# Minibinder variants against the MqsR toxin

The binder covered a mixed surface on MqsR, an mRNA interferase toxin from Escherichia coli. An exposed strand offered backbone hydrogen bonds, with an arginine near either end. To one side lay a helical patch of leucines and a phenylalanine, and to the other were more strands and loops bearing aliphatic and small polar side chains.

Target sequence: MEKRTPHTRLSQVKKLVNAGQVRTTRSALLNADELGLDFDGMCNVIIGLSESDFYKSMTTYSDHTIWQDVYRPRLVTGQVYLKITVIHDVLIVSFKEK

Starting minibinder, 86 residues: DDDEDENEPELNEDGTVTLRRLFRIAKRVLRQHGINVDESDPHSEILAAKVNGNWSLRHLDFRDPAHPGRLHVIIDSKGNVISVRQ

Modelled complex:
Amino acid sequence: MEKRTPHTRLSQVKKLVNAGQVRTTRSALLNADELGLDFDGMCNVIIGLSESDFYKSMTTYSDHTIWQDVYRPRLVTGQVYLKITVIHDVLIVSFKEK
Amino acid sequence: DDDEDENEPELNEDGTVTLRRLFRIAKRVLRQHGINVDESDPHSEILAAKVNGNWSLRHLDFRDPAHPGRLHVIIDSKGNVISVRQ
Repeated sequence: MEKRTPHTRLSQVKKLVNAGQVRTTRSALLNADELGLDFDGMCNVIIGLSESDFYKSMTTYSDHTIWQDVYRPRLVTGQVYLKITVIHDVLIVSFKEK
Repeated sequence: DDDEDENEPELNEDGTVTLRRLFRIAKRVLRQHGINVDESDPHSEILAAKVNGNWSLRHLDFRDPAHPGRLHVIIDSKGNVISVRQ
């Protein structure tokens, strides 16, 4: 399923990240490393998001109850496909060059 | 200690643990504490955060994301396991 509005407000996402309530998957961390970004760099990308970076929210085929918000921020290295979900904290599910 | 004599991907040039080795260590320690991370299961993940220069790693099953594993593996920047906490 897809929708054109964020499942979690960007202001709340940023609040959680600023409070250190953020974790990443292995694949997102490895992909960001290839782009020259460490964990703190990934967090800084999230803090720098604007609402215009939002692309869509979607569920996975494996779990239709989990919504993932997709942002496409443009970095100096190129555009990034950033997928997050929020349950208690921010989980960075995907972080890859578009 | 792991023996990868001819290829040494264990540390980055600055002496910090490589990300691949970091997750390998975390998986081993989780298994030693009864948490088997099934690498063939796409919903089974080791999640990472960096806190005060140390890595905190824990298991999550994305089919039950409200119940992350309670075990945290704390690993320093050189790949040493500092603590394992619940």

All structures and changes in binding described here were computed, and none was measured.

In the starting model, the binder's first strand ran along the target's, with binder Ala48 pairing with the backbone of target Thr24. Binder Leu19 and Phe23, on the first helix, and Trp55, on the second strand, covered the helical patch. A binder loop carrying Phe62 and Pro65 reached target Ile66, Ile87 and Leu91. Each variant was made by swapping binder residues in the running best, initially this design.

## The strands and their flanking loops

The p.Glu39Asp variant, set against the running best, was predicted to be an equivalent binder. Binder Glu39, in a loop, had no steady partner, whereas the shorter aspartate formed a salt bridge with target Arg26. The first strand gained hydrogen bonds to that arginine's backbone but lost some packing, so the changes may have cancelled. The swap was set aside.

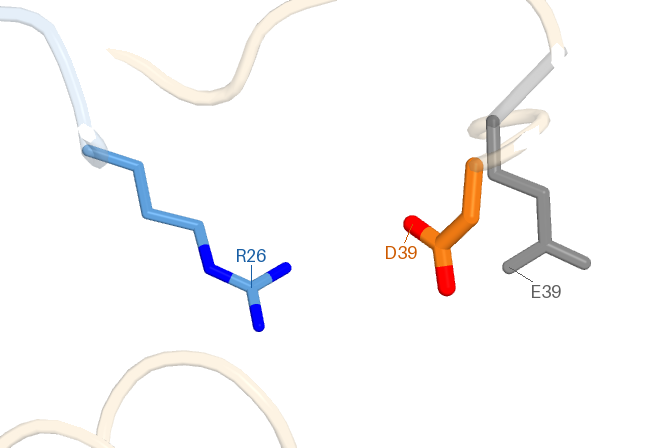
The p.Glu39Asp swap beside target Arg26, with the old side chain in gray, the new one in orange and the target in blue. The close-ups each come from a single predicted structure, whose polar contacts are dashed; the text counts only contacts that most of the models share.

For p.Ala49Ser with p.Arg58Gln, the prediction was a slight improvement. On the second strand, binder Arg58 had rested against target Arg23, bringing positive charges together, and glutamine replaced this with a hydrogen bond. On the first strand, binder Ser49 kept alanine's contact with target Arg23 but not with target Phe39. Relief of repulsion may have helped, though neither swap was tested alone. Both were carried forward.

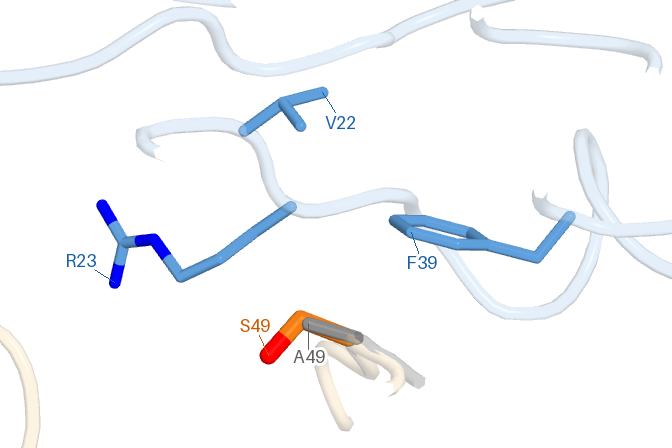
The p.Ala49Ser swap with target Val22, Arg23 and Phe39.

Modelled binding after p.Glu45Leu and p.Leu47Ser was about the same. Both sat on the first strand, where binder Leu45 lay against target Thr25 as glutamate had. Binder Ser47 gave up leucine's packing on target Thr25 and Leu91 and hydrogen-bonded to target Arg23, which lost its bond to binder Gln58. New polar contacts apparently offset the losses, and the running best stood.

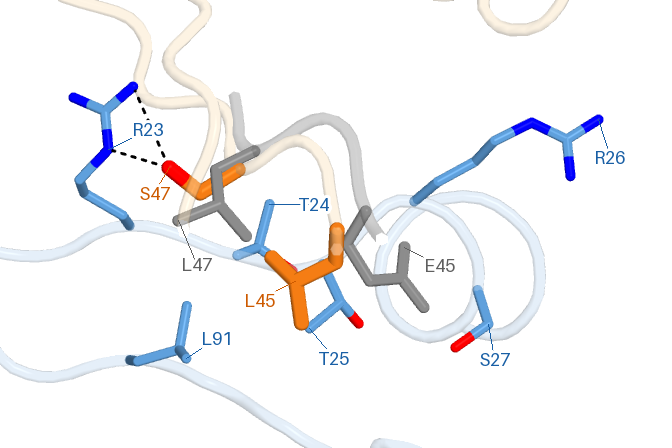
The p.Leu47Ser and p.Glu45Leu swaps with target Arg23 through Ser27 and Leu91.

Comparing p.Ser49Glu, p.Pro65Thr and p.Ala66Leu together with the running best, the predicted advantage went to the running best. Binder residue 49 shifted its contact from target Arg23 to target Phe39. In the loop, binder Thr65 still met target Ile87 but lost target Ile66, while binder Leu66 lacked even alanine's glancing contact with target Ile87 and His88. Poorer nonpolar coverage may have contributed, but no single swap could be blamed.

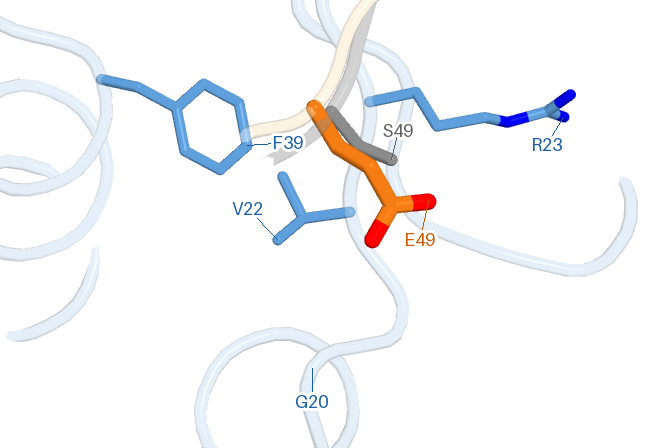
The p.Ser49Glu swap with target Gly20, Val22, Arg23 and Phe39.

The computed binding call for p.Phe23Trp, p.Ala48Lys and p.Ser49Asp was a large loss. Previously, binder Phe23 had packed against target Arg26 and Leu29, binder Ala48 had paired with target Thr24, and binder Ser49 had touched target Arg23. The variant could not be placed reliably on the target, leaving no new contacts to interpret. A larger ring and new charges on the pairing strand may have been more than this region could accommodate at once.

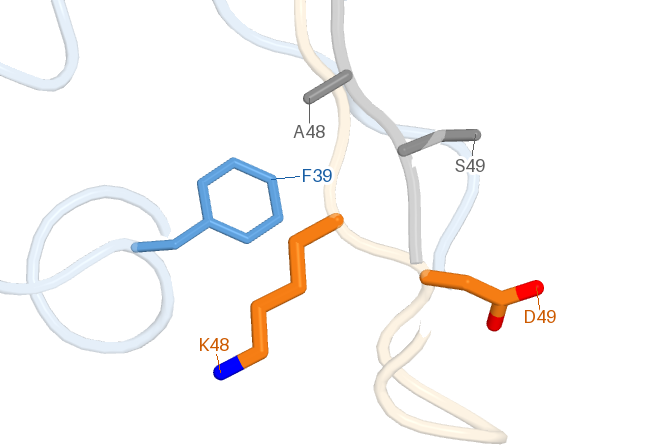
The p.Ala48Lys and p.Ser49Asp swaps with target Phe39, the old binder superimposed on the new pose.

## Along the first strand and beyond the rim

The variant carrying p.Glu45Tyr and p.Lys50Val was expected to bind about as well as the running best. Binder Tyr45 took over the packing on target Thr25, and binder Val50 that on target Phe39. Contacts appeared at target Ser62, while others lapsed, including that of binder Trp55 with target Phe39. Neither original charge seemed essential, but the swaps were not kept.

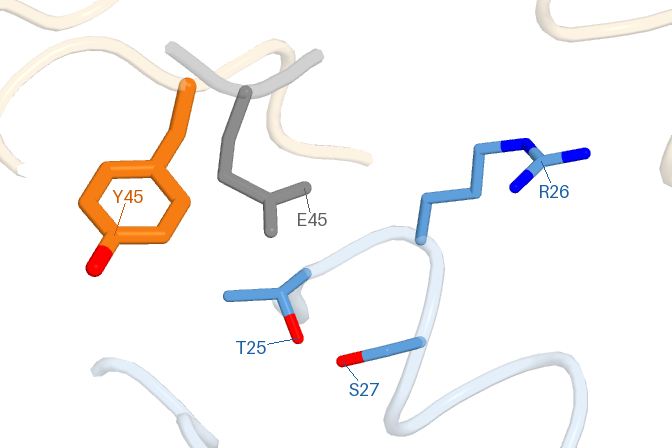
The p.Glu45Tyr swap with target Thr25, Arg26 and Ser27.

The p.Thr16Ser swap was a predicted wash. It removed a methyl group from a binder loop position that had no lasting contact with the target before or after. Contacts appeared elsewhere, including a salt bridge from binder Glu39 to target Arg26, without changing the outcome.

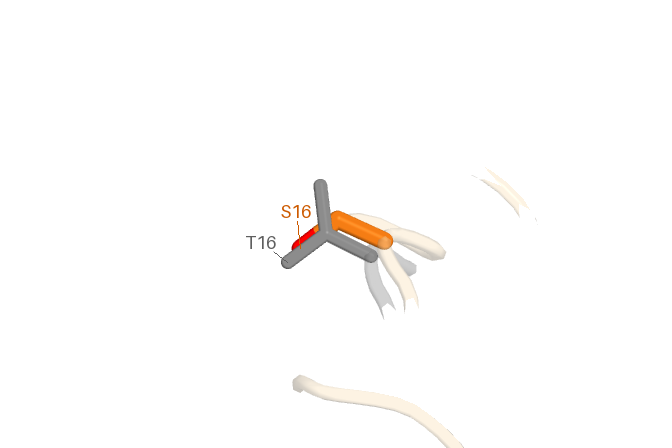
The p.Thr16Ser swap, with no target residue near enough to be drawn.

Computed binding after p.Lys50Phe was essentially unchanged. On the binder's first strand, lysine and phenylalanine both leaned on target Phe39, and farther away binder His43 gained contact with target Ser62. The hydrocarbon stretch of lysine can cover an aromatic ring, which may be why a fully nonpolar replacement added little.

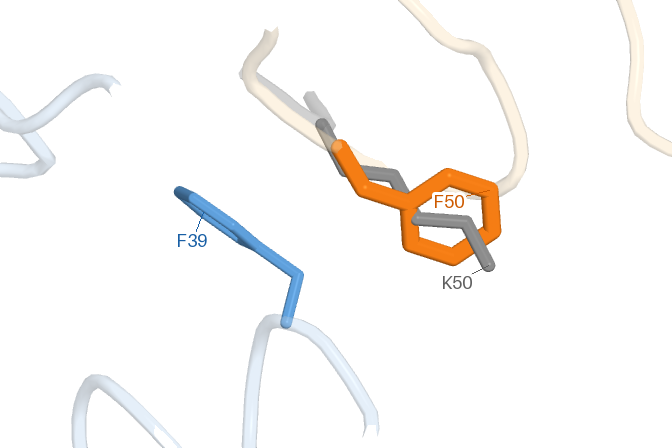
The p.Lys50Phe swap with target Phe39.

In predicted binding, p.Ala48Asn versus the running best was a tie. Binder Asn48 preserved the backbone pairing with target Thr24, packed against it, and added hydrogen bonds to the backbone of target Thr24 and Thr25. An amide must shed water to form such bonds, and that cost may have absorbed the benefit. Alanine stayed.

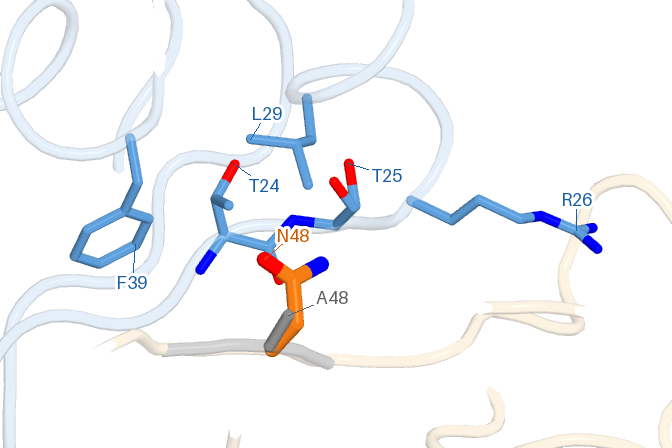
The p.Ala48Asn swap with target Thr24, Thr25, Arg26, Leu29 and Phe39.

## The second strand and the loops

The modelled binding call for p.Pro65Leu was a slight gain. Binder Pro65 had touched target Ile66 and Ile87, and leucine retained only the former. Binder Phe62 also left target Leu91, while binder Glu45 gained hydrogen bonds to the backbone of target Arg26 and to target Ser27. Local packing did not explain the gain, although removing proline's constraint might have let the binder settle differently. The swap was carried forward.

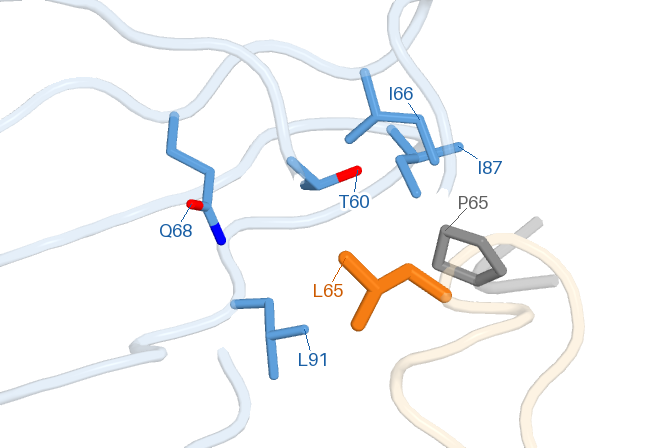
The p.Pro65Leu swap with target Thr60, Ile66, Gln68, Ile87 and Leu91.

The p.Gln58Asp variant, set against the running best, was probably a weaker binder in the prediction. Glutamine's hydrogen bond to target Arg23 became a salt bridge with added packing, but binder Glu45 lost its hydrogen bonds to target Arg26 and Ser27. Reaching the arginine with a shorter side chain may have shifted the strands, outweighing the attraction of opposite charges. Glutamine was retained.

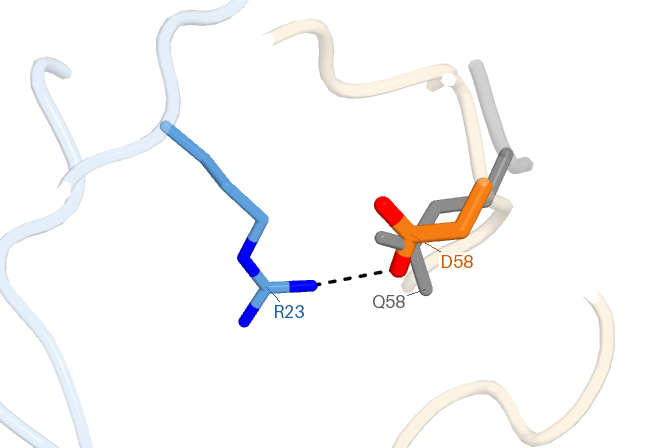
The p.Gln58Asp swap with target Arg23.

For p.Asn36Ile, p.Glu39Asp and p.Phe62Leu, all in loops, the prediction was an improvement. Binder residue 36 had no steady target contact in either form. Binder Asp39 gained a salt bridge to target Arg26, and binder Leu62 only grazed target Thr25, where phenylalanine had packed. Elsewhere, binder Ile46 settled against target Arg26 and the backbone of binder Arg63 bonded to target Ser62, although binder Lys27 brought a like charge near target Arg26.

All three swaps were carried forward. Since p.Glu39Asp alone had tied in the starting design, its salt bridge could not simply be given the credit.

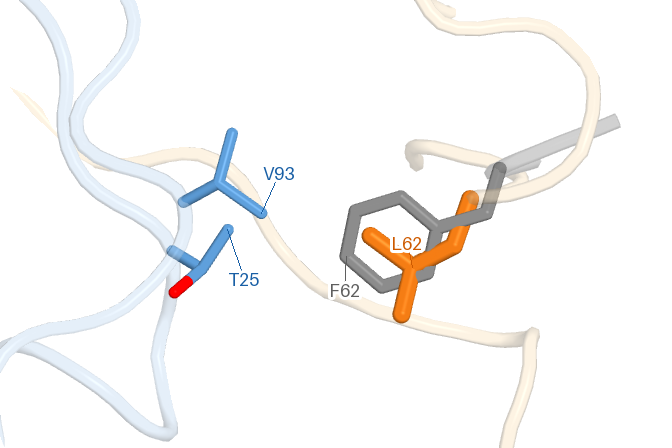
The p.Phe62Leu swap with target Thr25 and Val93.

## The helical patch

Predicted binding after p.Phe23Leu was about the same. On the first helix, binder Leu23 kept the ring's contacts with target Arg26 and Leu30 but no longer reached target Leu29. Binder Lys27 ceased to crowd target Arg26, which gained a hydrogen bond with the backbone of binder Ser44. A smaller hydrophobic group appeared sufficient, though the running best kept phenylalanine.

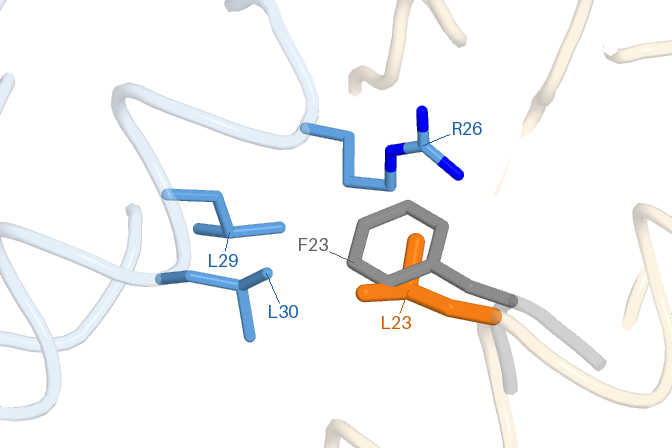
The p.Phe23Leu swap with target Arg26, Leu29 and Leu30.

Between the running best and p.Leu19Tyr with p.Ser49Phe, computed binding was a tie. Binder Tyr19 kept leucine's contacts with target Leu29 and Asp33, exchanged target Leu30 for Asp38, and hydrogen-bonded to the backbone of target Phe39. Binder Phe49 lay against target Arg23 as serine had. Salt bridges formed to target Glu34 and Asp40, while that between binder Glu45 and target Arg26 disappeared. The larger rings seemed to redistribute contacts without net benefit.

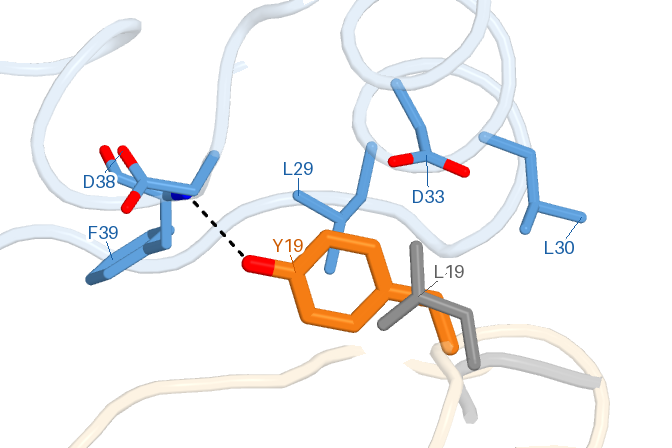
The p.Leu19Tyr swap with target Leu29, Leu30, Asp33, Asp38 and Phe39.

## The isoleucine patch and the arginines

The predicted binding call for p.Ala66Ile was no change. The binder's loop alanine had only brushed target Ile66 and Ile87, and isoleucine packed against both. Although this suited a nonpolar patch, binder Leu65 lost its contact with target Thr85 and binder Glu45 its salt bridge with target Arg26, perhaps evening the balance.

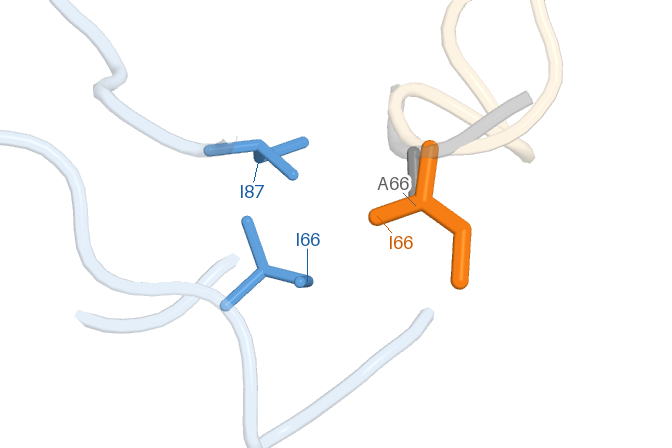
The binder's p.Ala66Ile swap with target Ile66 and Ile87.

The variant combining p.Glu45Asp, p.Ala48Val and p.Gln58Arg was modelled as equivalent to the running best. Binder Asp45 kept the salt bridge to target Arg26 and the bonds to target Ser27, but lost target Thr25 and the bond to the arginine's backbone. Binder Val48 maintained strand pairing and added packing on target Thr24 and Arg26. Binder Arg58 traded a hydrogen bond for a like charge beside target Arg23, so any penalty for that charge was presumably small or offset by the other swaps.

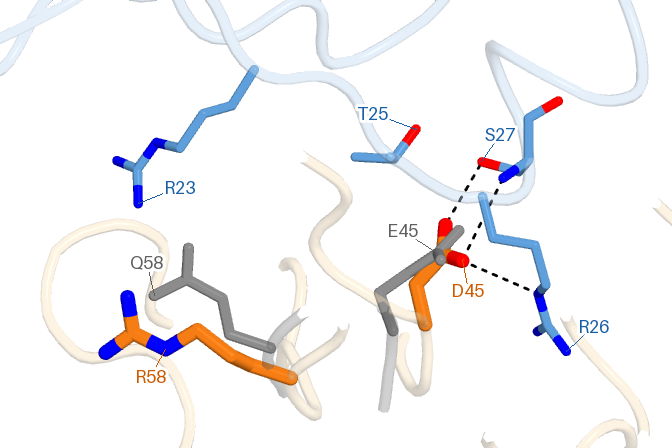
The p.Glu45Asp and p.Gln58Arg swaps with target Arg23, Thr25, Arg26 and Ser27.

On its own, p.Glu45Asp was a predicted wash. The shorter acid held the salt bridge with target Arg26 and a hydrogen bond to target Ser27, but lost the bonds to their backbones and the packing on target Thr25. Binder Leu65 moved from target Thr85 to Leu91, and binder Trp55 left target Phe39. Glutamate's extra reach appeared dispensable, and the running best was unchanged.

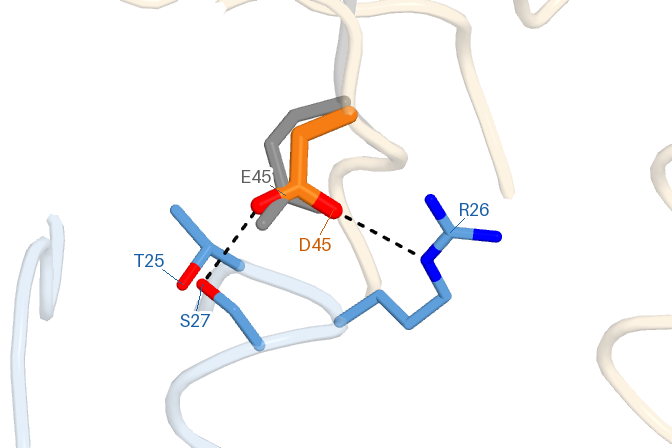
The p.Glu45Asp swap with target Thr25, Arg26 and Ser27.

## The whole interface

The best design overall carried p.Asn36Ile, p.Glu39Asp, p.Ala49Ser, p.Arg58Gln, p.Phe62Leu and p.Pro65Leu. It was predicted to bind far better than the start, with a confidently modelled interface.

Final sequence: DDDEDENEPELNEDGTVTLRRLFRIAKRVLRQHGIIVDDSDPHSEILASKVNGNWSLQHLDLRDLAHPGRLHVIIDSKGNVISVRQ

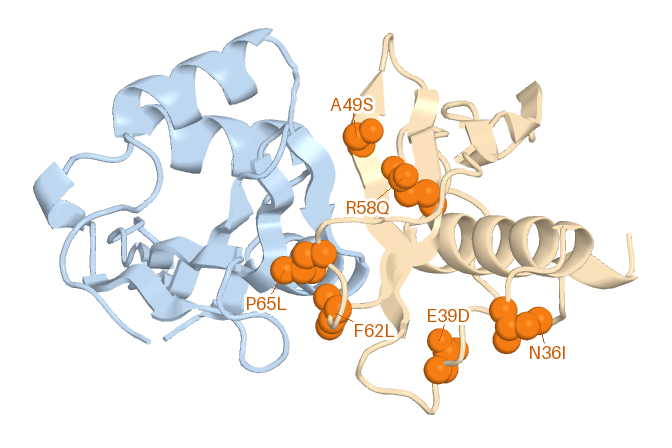
The final complex, with the target in pale blue, the binder in pale orange and side chains that differ from the start as orange spheres.

The predictions favored a binder whose strand paired, through residues 46 and 48, with the backbone of target Arg26 and Thr24. Beside it, hydrophobic or aromatic side chains at binder positions 19, 23 and 55 covered target Leu29, Leu30 and Phe39. The target's arginines called for different partners: the favored design placed acids at binder positions 39 and 45 around target Arg26, though neither was shown to be essential, and met target Arg23 with a neutral glutamine at position 58. In the binder's loops, leucine was slightly preferred to proline at 65, while Ile36, Asp39 and Leu62 were favored only as a set.

Binder positions 45 and 50 tolerated varied side chains, and position 48 accepted small or medium neutral ones. The predictions argued tentatively against aspartate at 58, plainly against Glu49 with Thr65 and Leu66, and strongly against Trp23 with Lys48 and Asp49. Both combinations put an acid at binder position 49, which warranted caution although its effect was never isolated. Added hydrogen bonds or packing often left predicted binding unchanged, so a new contact was best judged alongside whatever shifted across the rest of the interface.